# Substitutions in a minibinder against a DUF934 protein

The starting design was a 94-residue minibinder, set with its third and fourth helices against a DUF934 domain-containing protein from Methylococcales. No binding was measured; all structures and outcomes here are computational predictions.

Target sequence: MRLIKNREIITDSWTPIADDTTIPSGNIIVTYNRWLIDKETLLNHAGEIGVSINIEDDFDTLLSDLEHFSLIALNFAVFTDGRNFSRAQLLRDRYQFKGEIRAVGEFHRDQVYYLNRVGFNAFELTNEDDTQAEGMLSALDEFSVYYQ

Starting binder: GFGGVSPEVREEIKRRLREIIKVLRELIENPESEEKKRELLRLLEELVEYMEKNAPQLKGSALYKYAKFMKDNIDLAREDARYYALMLEYYLNQ

This is the structural model for those sequences.
Amino acid sequence: MRLIKNREIITDSWTPIADDTTIPSGNIIVTYNRWLIDKETLLNHAGEIGVSINIEDDFDTLLSDLEHFSLIALNFAVFTDGRNFSRAQLLRDRYQFKGEIRAVGEFHRDQVYYLNRVGFNAFELTNEDDTQAEGMLSALDEFSVYYQ
Amino acid sequence: GFGGVSPEVREEIKRRLREIIKVLRELIENPESEEKKRELLRLLEELVEYMEKNAPQLKGSALYKYAKFMKDNIDLAREDARYYALMLEYYLNQ
């Protein structure tokens, strides 16, 4: 899986984990449901823990466990829903979360500059060709040029 | 953005967007205003109706989808007014 992080195209070093699979070694991303079920085991995991969050997940409860996560992936079910903007801003401004905030799912290139401004520093790529990546990088540079 | 619409329709959509952005900014400053929430809903309903009648080719556009989503989810539009003001301003300047 490729992503844009800090304006660079990189290969993802994190392993997303399905709810019913064995926990592998290394840096892993679990669903919030899996975290709640397996928290005791995951707290003993040697690698870093990331969490994938859907809109329907209880975000307020997640904030009480925030110290355990190095990465929060916010899933966009539809790009017009603004709650992940607010969630990222809350994580950065109120809770001082220093880890990776990753946009995944159905976000739109028009949003990428503003997602970055509220705290997202990683953007998942779904296509194997470079057109998607070039579009997102261009969107970040385009706004930078117009607002200097 | 506004591909396929006449200049007159484009400018009317932009005029309506400016009104909506103004109310969104007022909601940023006073998030609990029921008066401004009702005004926002009315403006969104009018914009969606205007676009459906006068710019149906834009029903697939991000702008239309934002307006429709906000209309259908007015409490979220109020809660996230800063986000929607920024995105609508982006489209206003296209």

Binder helix 3 lay along the target loop formed by Phe79, Thr80 and Asp81. Helix 4 ran from that loop across the target's Gly82 to Ser86 and on to its Asp110, Gln111 and Tyr114. Each mutant was made from the best design so far, called the template, and compared with it.

## 1. Position 76

With tyrosine in place of Leu76, predicted affinity was lower, and leucine stayed. Both residues, on binder helix 4, rested against the target's Arg83. The larger ring found no new partner, but the contacts did not explain the decline.

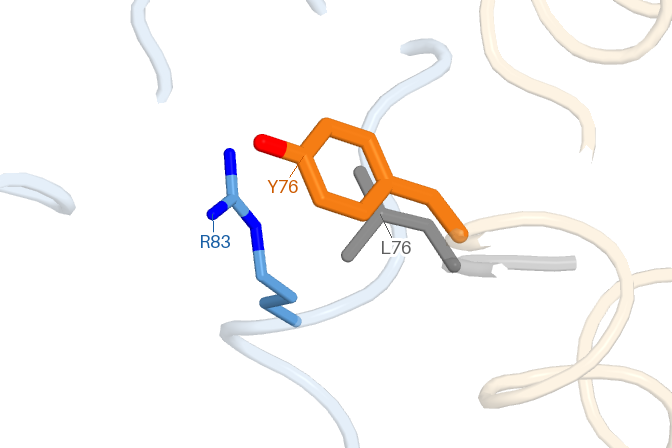
Tyrosine (orange) in place of Leu76 (gray), beside the target's Arg83 (blue). Only one of the repeated predictions is pictured each time, with dashes for its possible hydrogen bonds; only those that persist from model to model count as bonds in the text.

## 2. Position 90

Histidine in place of Tyr90 scored above the starting design and became the template. On helix 4, the tyrosine had hydrogen-bonded to the target's Asp110 and touched its Tyr114 and Phe143. Histidine kept only Tyr114, now with a hydrogen bond, and binder Tyr66 lost its bond to target Gln111. The smaller polar ring may have fitted better beside Tyr114, despite its narrower reach.

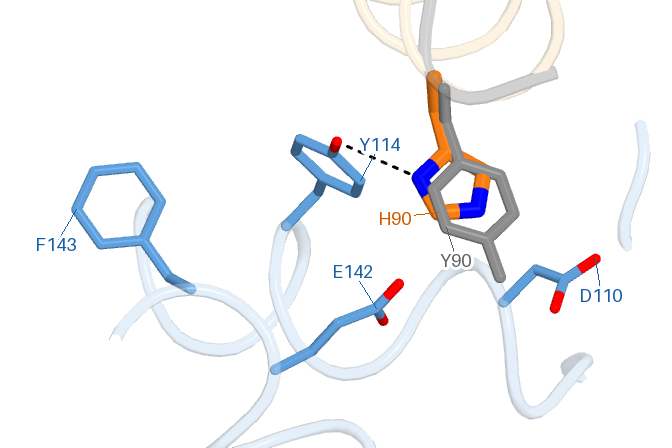
Histidine in place of Tyr90, with target Asp110, Tyr114 and Phe143.

## 3. Positions 66 and 69

Arginine in place of Tyr66, together with methionine in place of Phe69, was computed to be highly unfavorable, and neither was kept. The two helix 3 rings had covered the target loop from Phe79 to Asp81. The mutant could not be placed reliably on the target. Trading flat rings for flexible chains may have removed the loop's support, though neither substitution could be blamed alone.

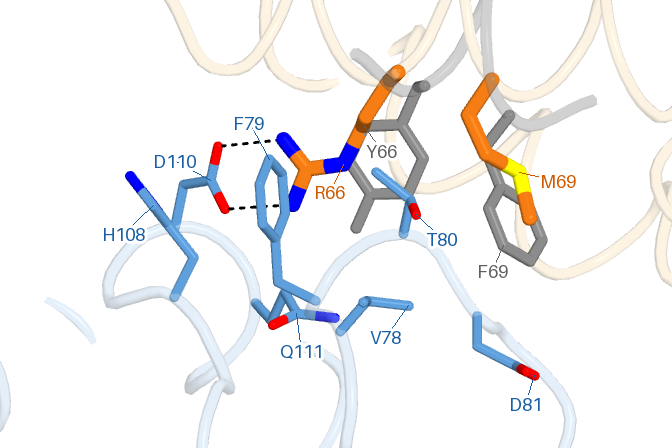
Arginine and methionine in place of Tyr66 and Phe69, near target Phe79, Thr80 and Asp81.

## 4. Position 84

Predicted affinity was much lower with glutamate in place of Tyr84, so tyrosine remained. From helix 4 it had hydrogen-bonded to the target backbone at Thr80 and Gly82, which glutamate hardly reached. Binder Asp80 and Tyr83 also lost hydrogen bonds, although Tyr66 regained its bond to target Gln111. A carboxylate cannot donate a hydrogen bond as a hydroxyl can, and its charge was probably unwelcome near the target's Asp81.

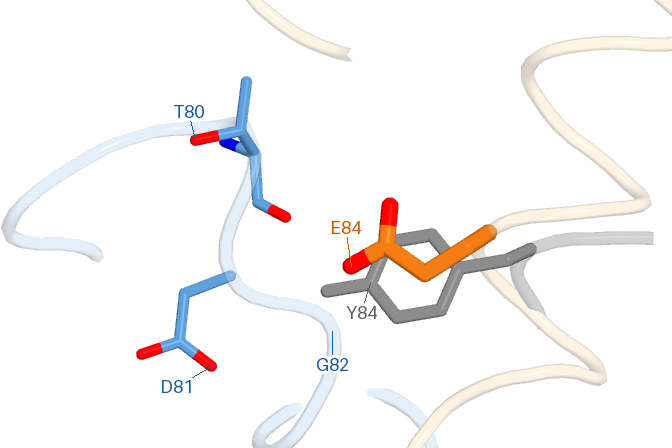
Glutamate in place of Tyr84, with target Thr80, Asp81 and Gly82.

## 5. Positions 62 and 80

A mutant with proline in place of Ala62 and asparagine in place of Asp80 scored above the template, and both substitutions were carried forward. Proline, in helix 3, kept alanine's contact with the target's Phe79 and also reached its His108. Asparagine, in helix 4, preserved the hydrogen bond to target Ser86, packed against target Gly82 and Arg83, and removed a negative charge near target Asp81. This comparison alone could not divide the credit.

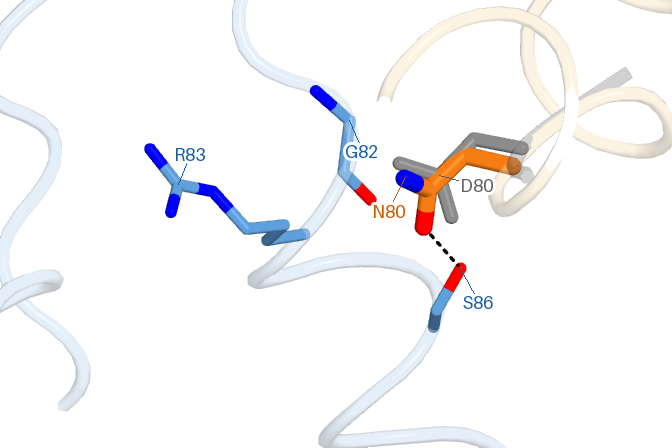
Asparagine in place of Asp80, with target Gly82, Arg83 and Ser86.

## 6. Position 87

Glutamine in place of Met87 scored far below the template and was dropped. Methionine had reached from helix 4 to the target's Asp110, Gln111 and Tyr114, whereas glutamine only grazed them. Binder His90 lost its hydrogen bond and Tyr91 its packing against target Asp110. The two side chains are similar in length, which suggested that the site needed a nonpolar surface despite its polar surroundings.

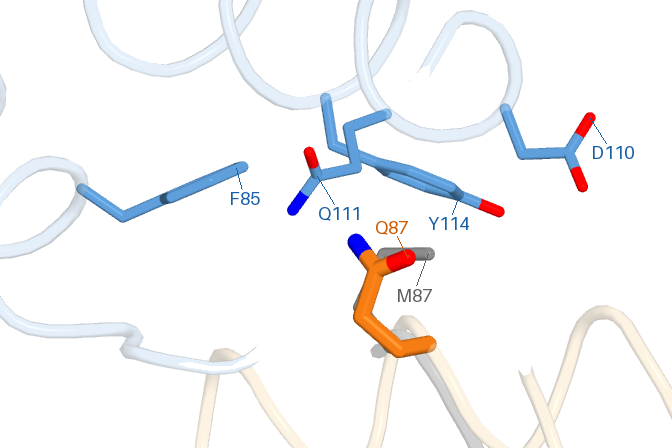
Glutamine in place of Met87, with target Asp110, Gln111 and Tyr114.

## 7. Position 83

Threonine in place of Tyr83 lowered predicted affinity and was not kept. This helix 4 tyrosine had lain on the target's Gly82 and Phe85 and hydrogen-bonded to its Gln111 and Phe79 backbone. Threonine touched only Phe85, and binder Asn80, Leu86 and Met87 each lost a contact. The short side chain probably left a gap in the middle of the interface.

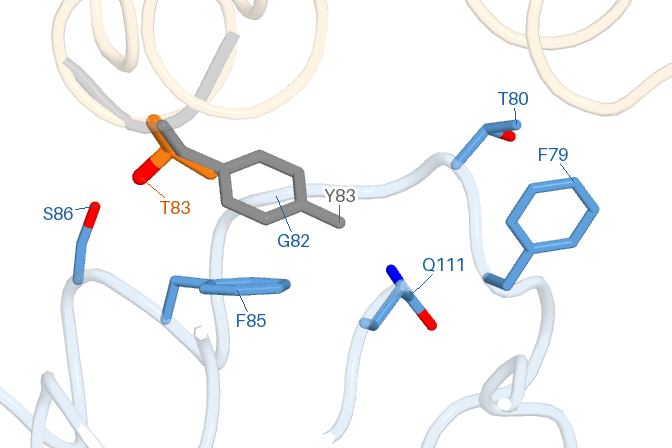
Threonine in place of Tyr83, with target Phe79, Gly82, Phe85 and Gln111.

## 8. Position 80

Putting aspartate back in place of Asn80 left predicted affinity about the same, and the template kept asparagine. Aspartate still hydrogen-bonded to the target's Ser86, but no longer packed against its Arg83 and again sat near its Asp81. The like charges apparently cost little. Since this mutant retained binder Pro62, the proline was the likelier source of the gain in mutant 5.

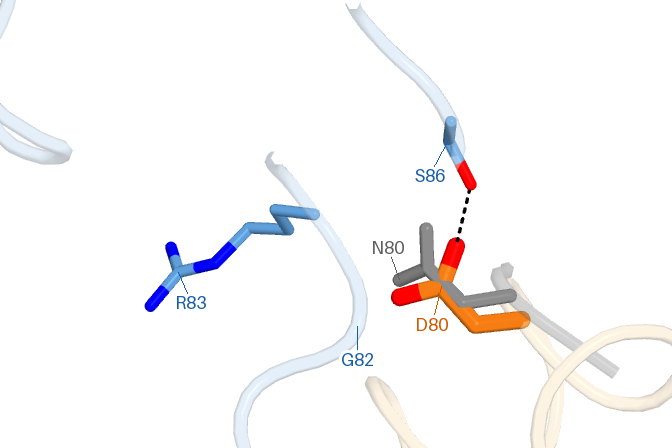
Aspartate in place of Asn80, with target Gly82, Arg83 and Ser86.

## 9. Positions 69 and 80

With leucine in place of Phe69 and glutamine in place of Asn80, predicted affinity was far lower, and both were discarded. Phenylalanine had spanned the target's Val78, Thr80 and Asp81; leucine met only Thr80. The longer glutamine bonded to the backbone of target Gly82 instead of to Ser86, while binder Tyr84 lost its own bond to that glycine. Several neighboring contacts shifted as well, and either substitution could have been responsible.

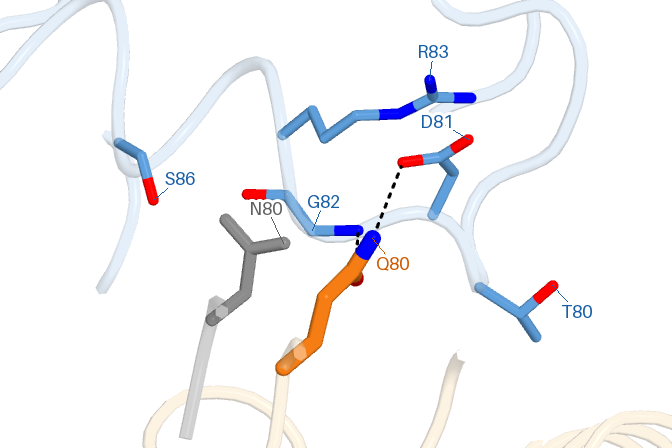
Glutamine in place of Asn80, with target Gly82, Arg83 and Ser86.

## 10. Position 86

Glutamate in place of Leu86 was computed to be strongly unfavorable, leaving the template unchanged. Leucine, on helix 4, had packed against the target's Phe85. Glutamate instead touched target Tyr114 and formed a salt bridge with target Arg117, while binder His90 lost its hydrogen bond and Asn80 and Met87 lost packing. The ion pair seemingly could not repay the cost of putting a charge beside these aromatic rings.

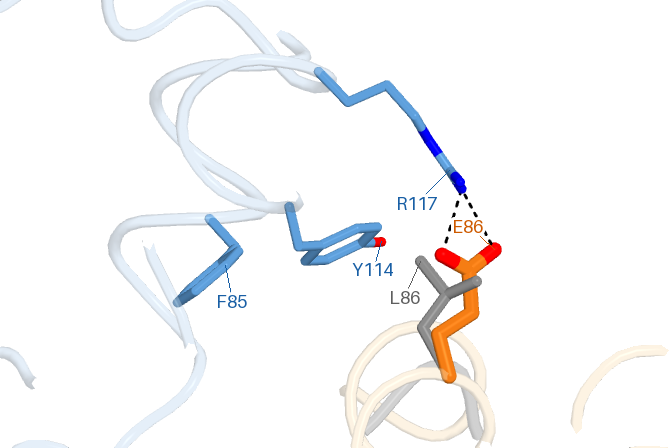
Glutamate in place of Leu86, with target Phe85, Tyr114 and Arg117.

## 11. Position 66

The mutant with tryptophan in place of Tyr66 scored far below the template and went no further. Tryptophan kept tyrosine's contacts with the target's Phe79 and Thr80 and added one with its Gln111. Those contacts did not account for the loss, although the larger ring may have been hard to accommodate against the loop.

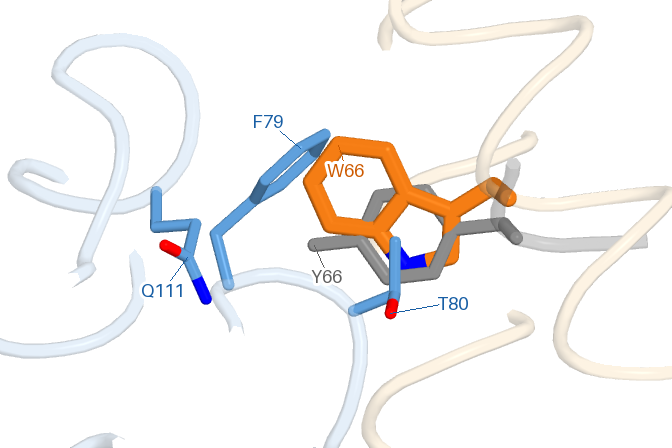
Tryptophan in place of Tyr66, with target Phe79, Thr80 and Gln111.

## 12. Position 83

Predicted affinity was higher with phenylalanine in place of Tyr83, and this mutant became the template. The ring stayed on the target's Gly82 and Phe85 but gave up the hydrogen bonds to its Phe79 backbone and Gln111. Binder Tyr66 bonded to Gln111 instead, as it also had in several poorer mutants, so that bond alone was an unlikely explanation. Ring packing probably mattered most here, and the hydroxyl may have cost more to bury than its bonds returned.

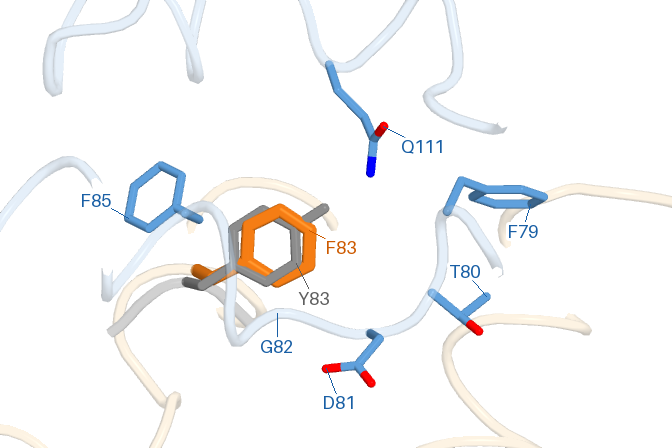
Phenylalanine in place of Tyr83, with target Phe79, Gly82, Phe85 and Gln111.

## 13. Position 83

Leucine in place of Phe83 made predicted affinity much lower, so phenylalanine stayed. Leucine still touched the target's Gly82 and Phe85, but binder Asn80 and Leu86 lost packing contacts and His90 lost its hydrogen bond. Taken with the threonine result, this suggested that a flat ring seated helix 4 over the glycine in a way that branched side chains could not.

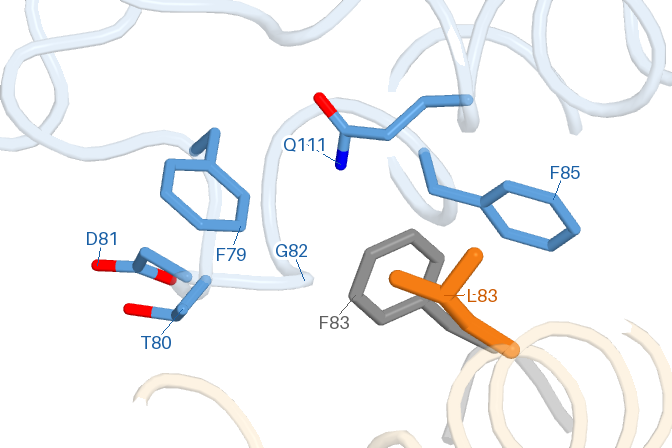
Leucine in place of Phe83, with target Gly82 and Phe85.

## 14. Position 86

Isoleucine in place of Leu86 scored level with the template and was not adopted. Leucine in this template touched both Phe85 and Tyr114 of the target, and isoleucine only Tyr114. Set against the glutamate result, nonpolar character appeared to matter more than exact shape.

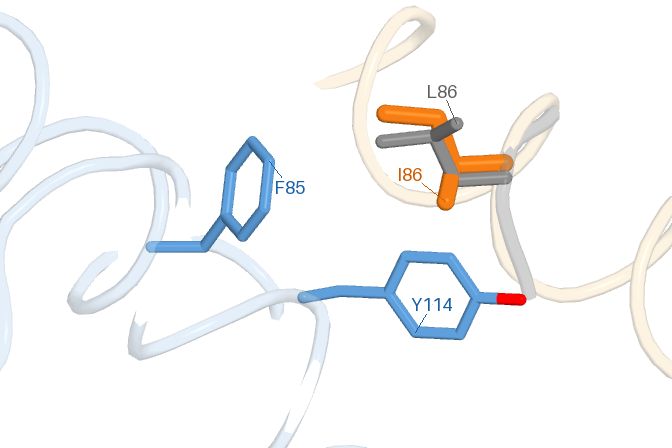
Isoleucine in place of Leu86, with target Phe85 and Tyr114.

## 15. Position 69

Asparagine in place of Phe69 was computed to be unfavorable, and the ring was retained. Phenylalanine had covered the target's Thr80 and Asp81. Asparagine stayed against Thr80 and hydrogen-bonded to its backbone, but lost Asp81. The new bond probably did not make up for the broad surface of the ring.

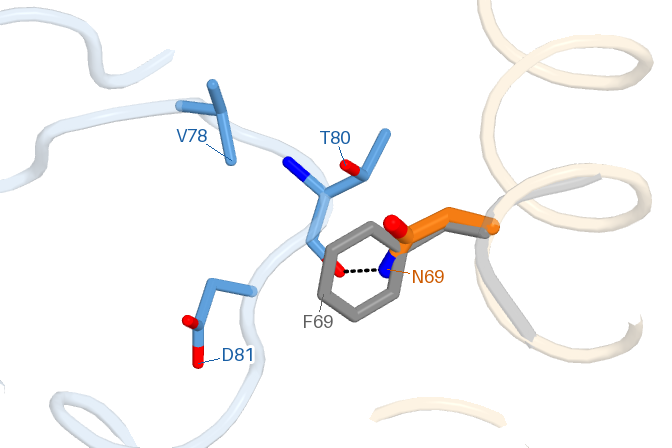
Asparagine in place of Phe69, with target Val78, Thr80 and Asp81.

## 16. Position 82

Glutamine in place of Arg82 made no appreciable difference to predicted affinity, and arginine stayed. From helix 4, arginine had only brushed the target's Phe85 and Gln89. Glutamine packed against the first and hydrogen-bonded to the second. These contacts may have been too exposed to water to add much.

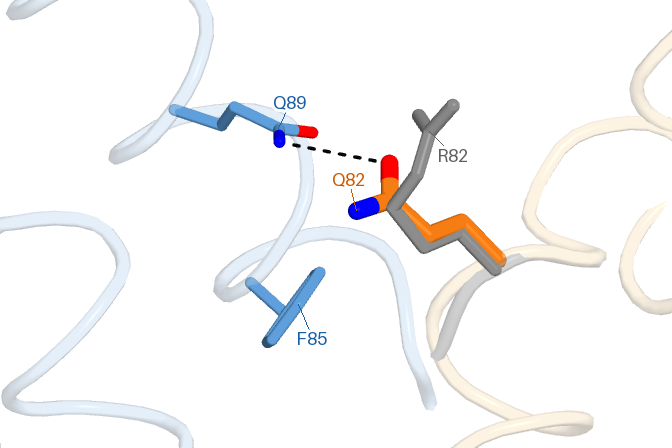
Glutamine in place of Arg82, with target Phe85 and Gln89.

## 17. Position 87

With isoleucine in place of Met87, the mutant scored about even with the template, which kept methionine. Isoleucine retained the contacts with target Gln111 and Tyr114 but not with Asp110. Given the glutamine result, nonpolar packing against the first two seemed to be what counted.

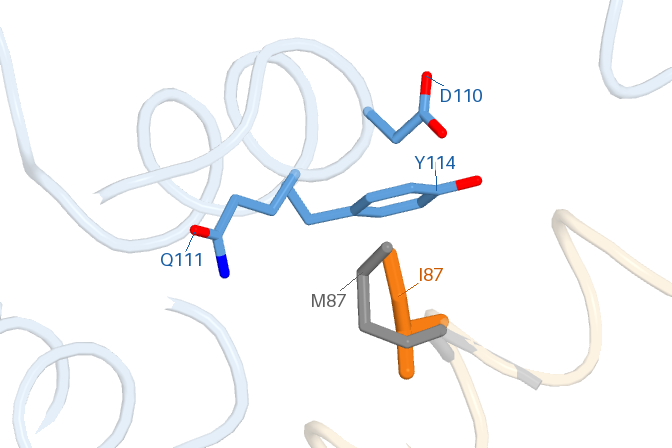
Isoleucine in place of Met87, with target Asp110, Gln111 and Tyr114.

## 18. Positions 33 and 65

Aspartate in place of both Ser33 and Lys65 was computed to be roughly neutral, and neither substitution was kept. Binder position 33, in a loop, made no consistent target contact as either residue. Position 65, on helix 3, lay against the target's Phe79 with either charge, suggesting that this contact depended little on charge.

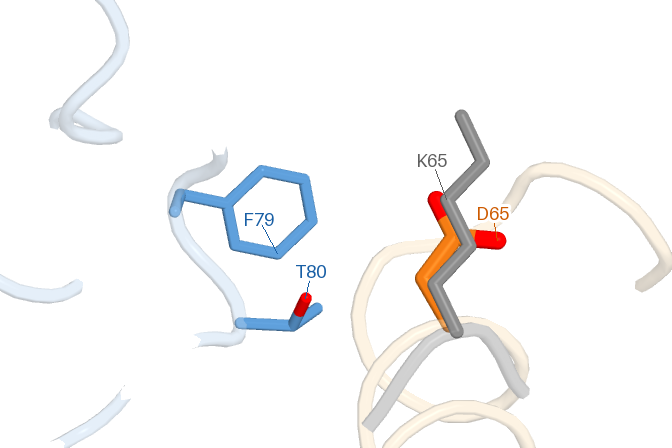
Aspartate in place of Lys65, with target Phe79 and Thr80.

## What the predictions favored

The best design was mutant 12, carrying Pro62, Asn80, Phe83 and His90. It scored far above the starting design, and its interface was predicted with confidence.

Final binder: GFGGVSPEVREEIKRRLREIIKVLRELIENPESEEKKRELLRLLEELVEYMEKNAPQLKGSPLYKYAKFMKDNIDLARENARFYALMLEHYLNQ

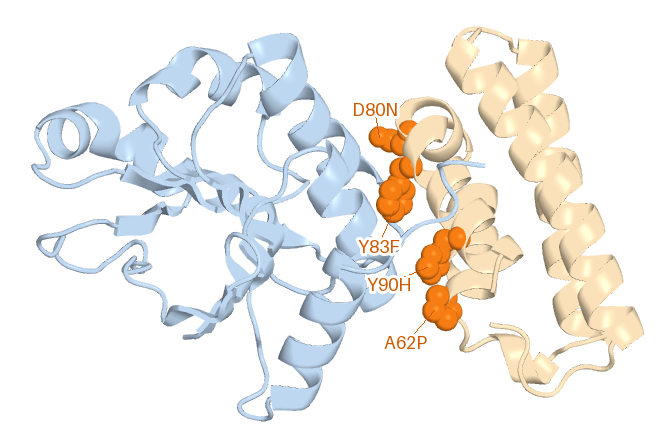
The final complex, with the target pale blue, the binder pale orange and the side chains that differ from the start as orange spheres.

Around the target's Phe79 to Gly82, the predictions favored aromatic binder residues: tyrosine at 66, phenylalanine at 69, and tyrosine at 84 to hydrogen-bond with the backbone. Binder position 83 did best with phenylalanine lying over target Gly82 and Phe85. Binder positions 86 and 87 called for nonpolar side chains near target Phe85, Gln111 and Tyr114, with isoleucine tolerated at either.

Toward the ends of the site, the predictions favored histidine at binder position 90 against target Tyr114, leucine over tyrosine at 76, and probably proline at 62 beside target Phe79 and His108. Asparagine or aspartate at binder position 80 served equally to bond with target Ser86, and positions 33, 65 and 82 tolerated the changes tried.

The predictions argued against tryptophan at binder position 66, nonaromatic residues at 69 or 83, glutamate at 84 or 86, and glutamine at 87. In these models, a new hydrogen bond or salt bridge was generally a poor trade for well-fitted nonpolar packing.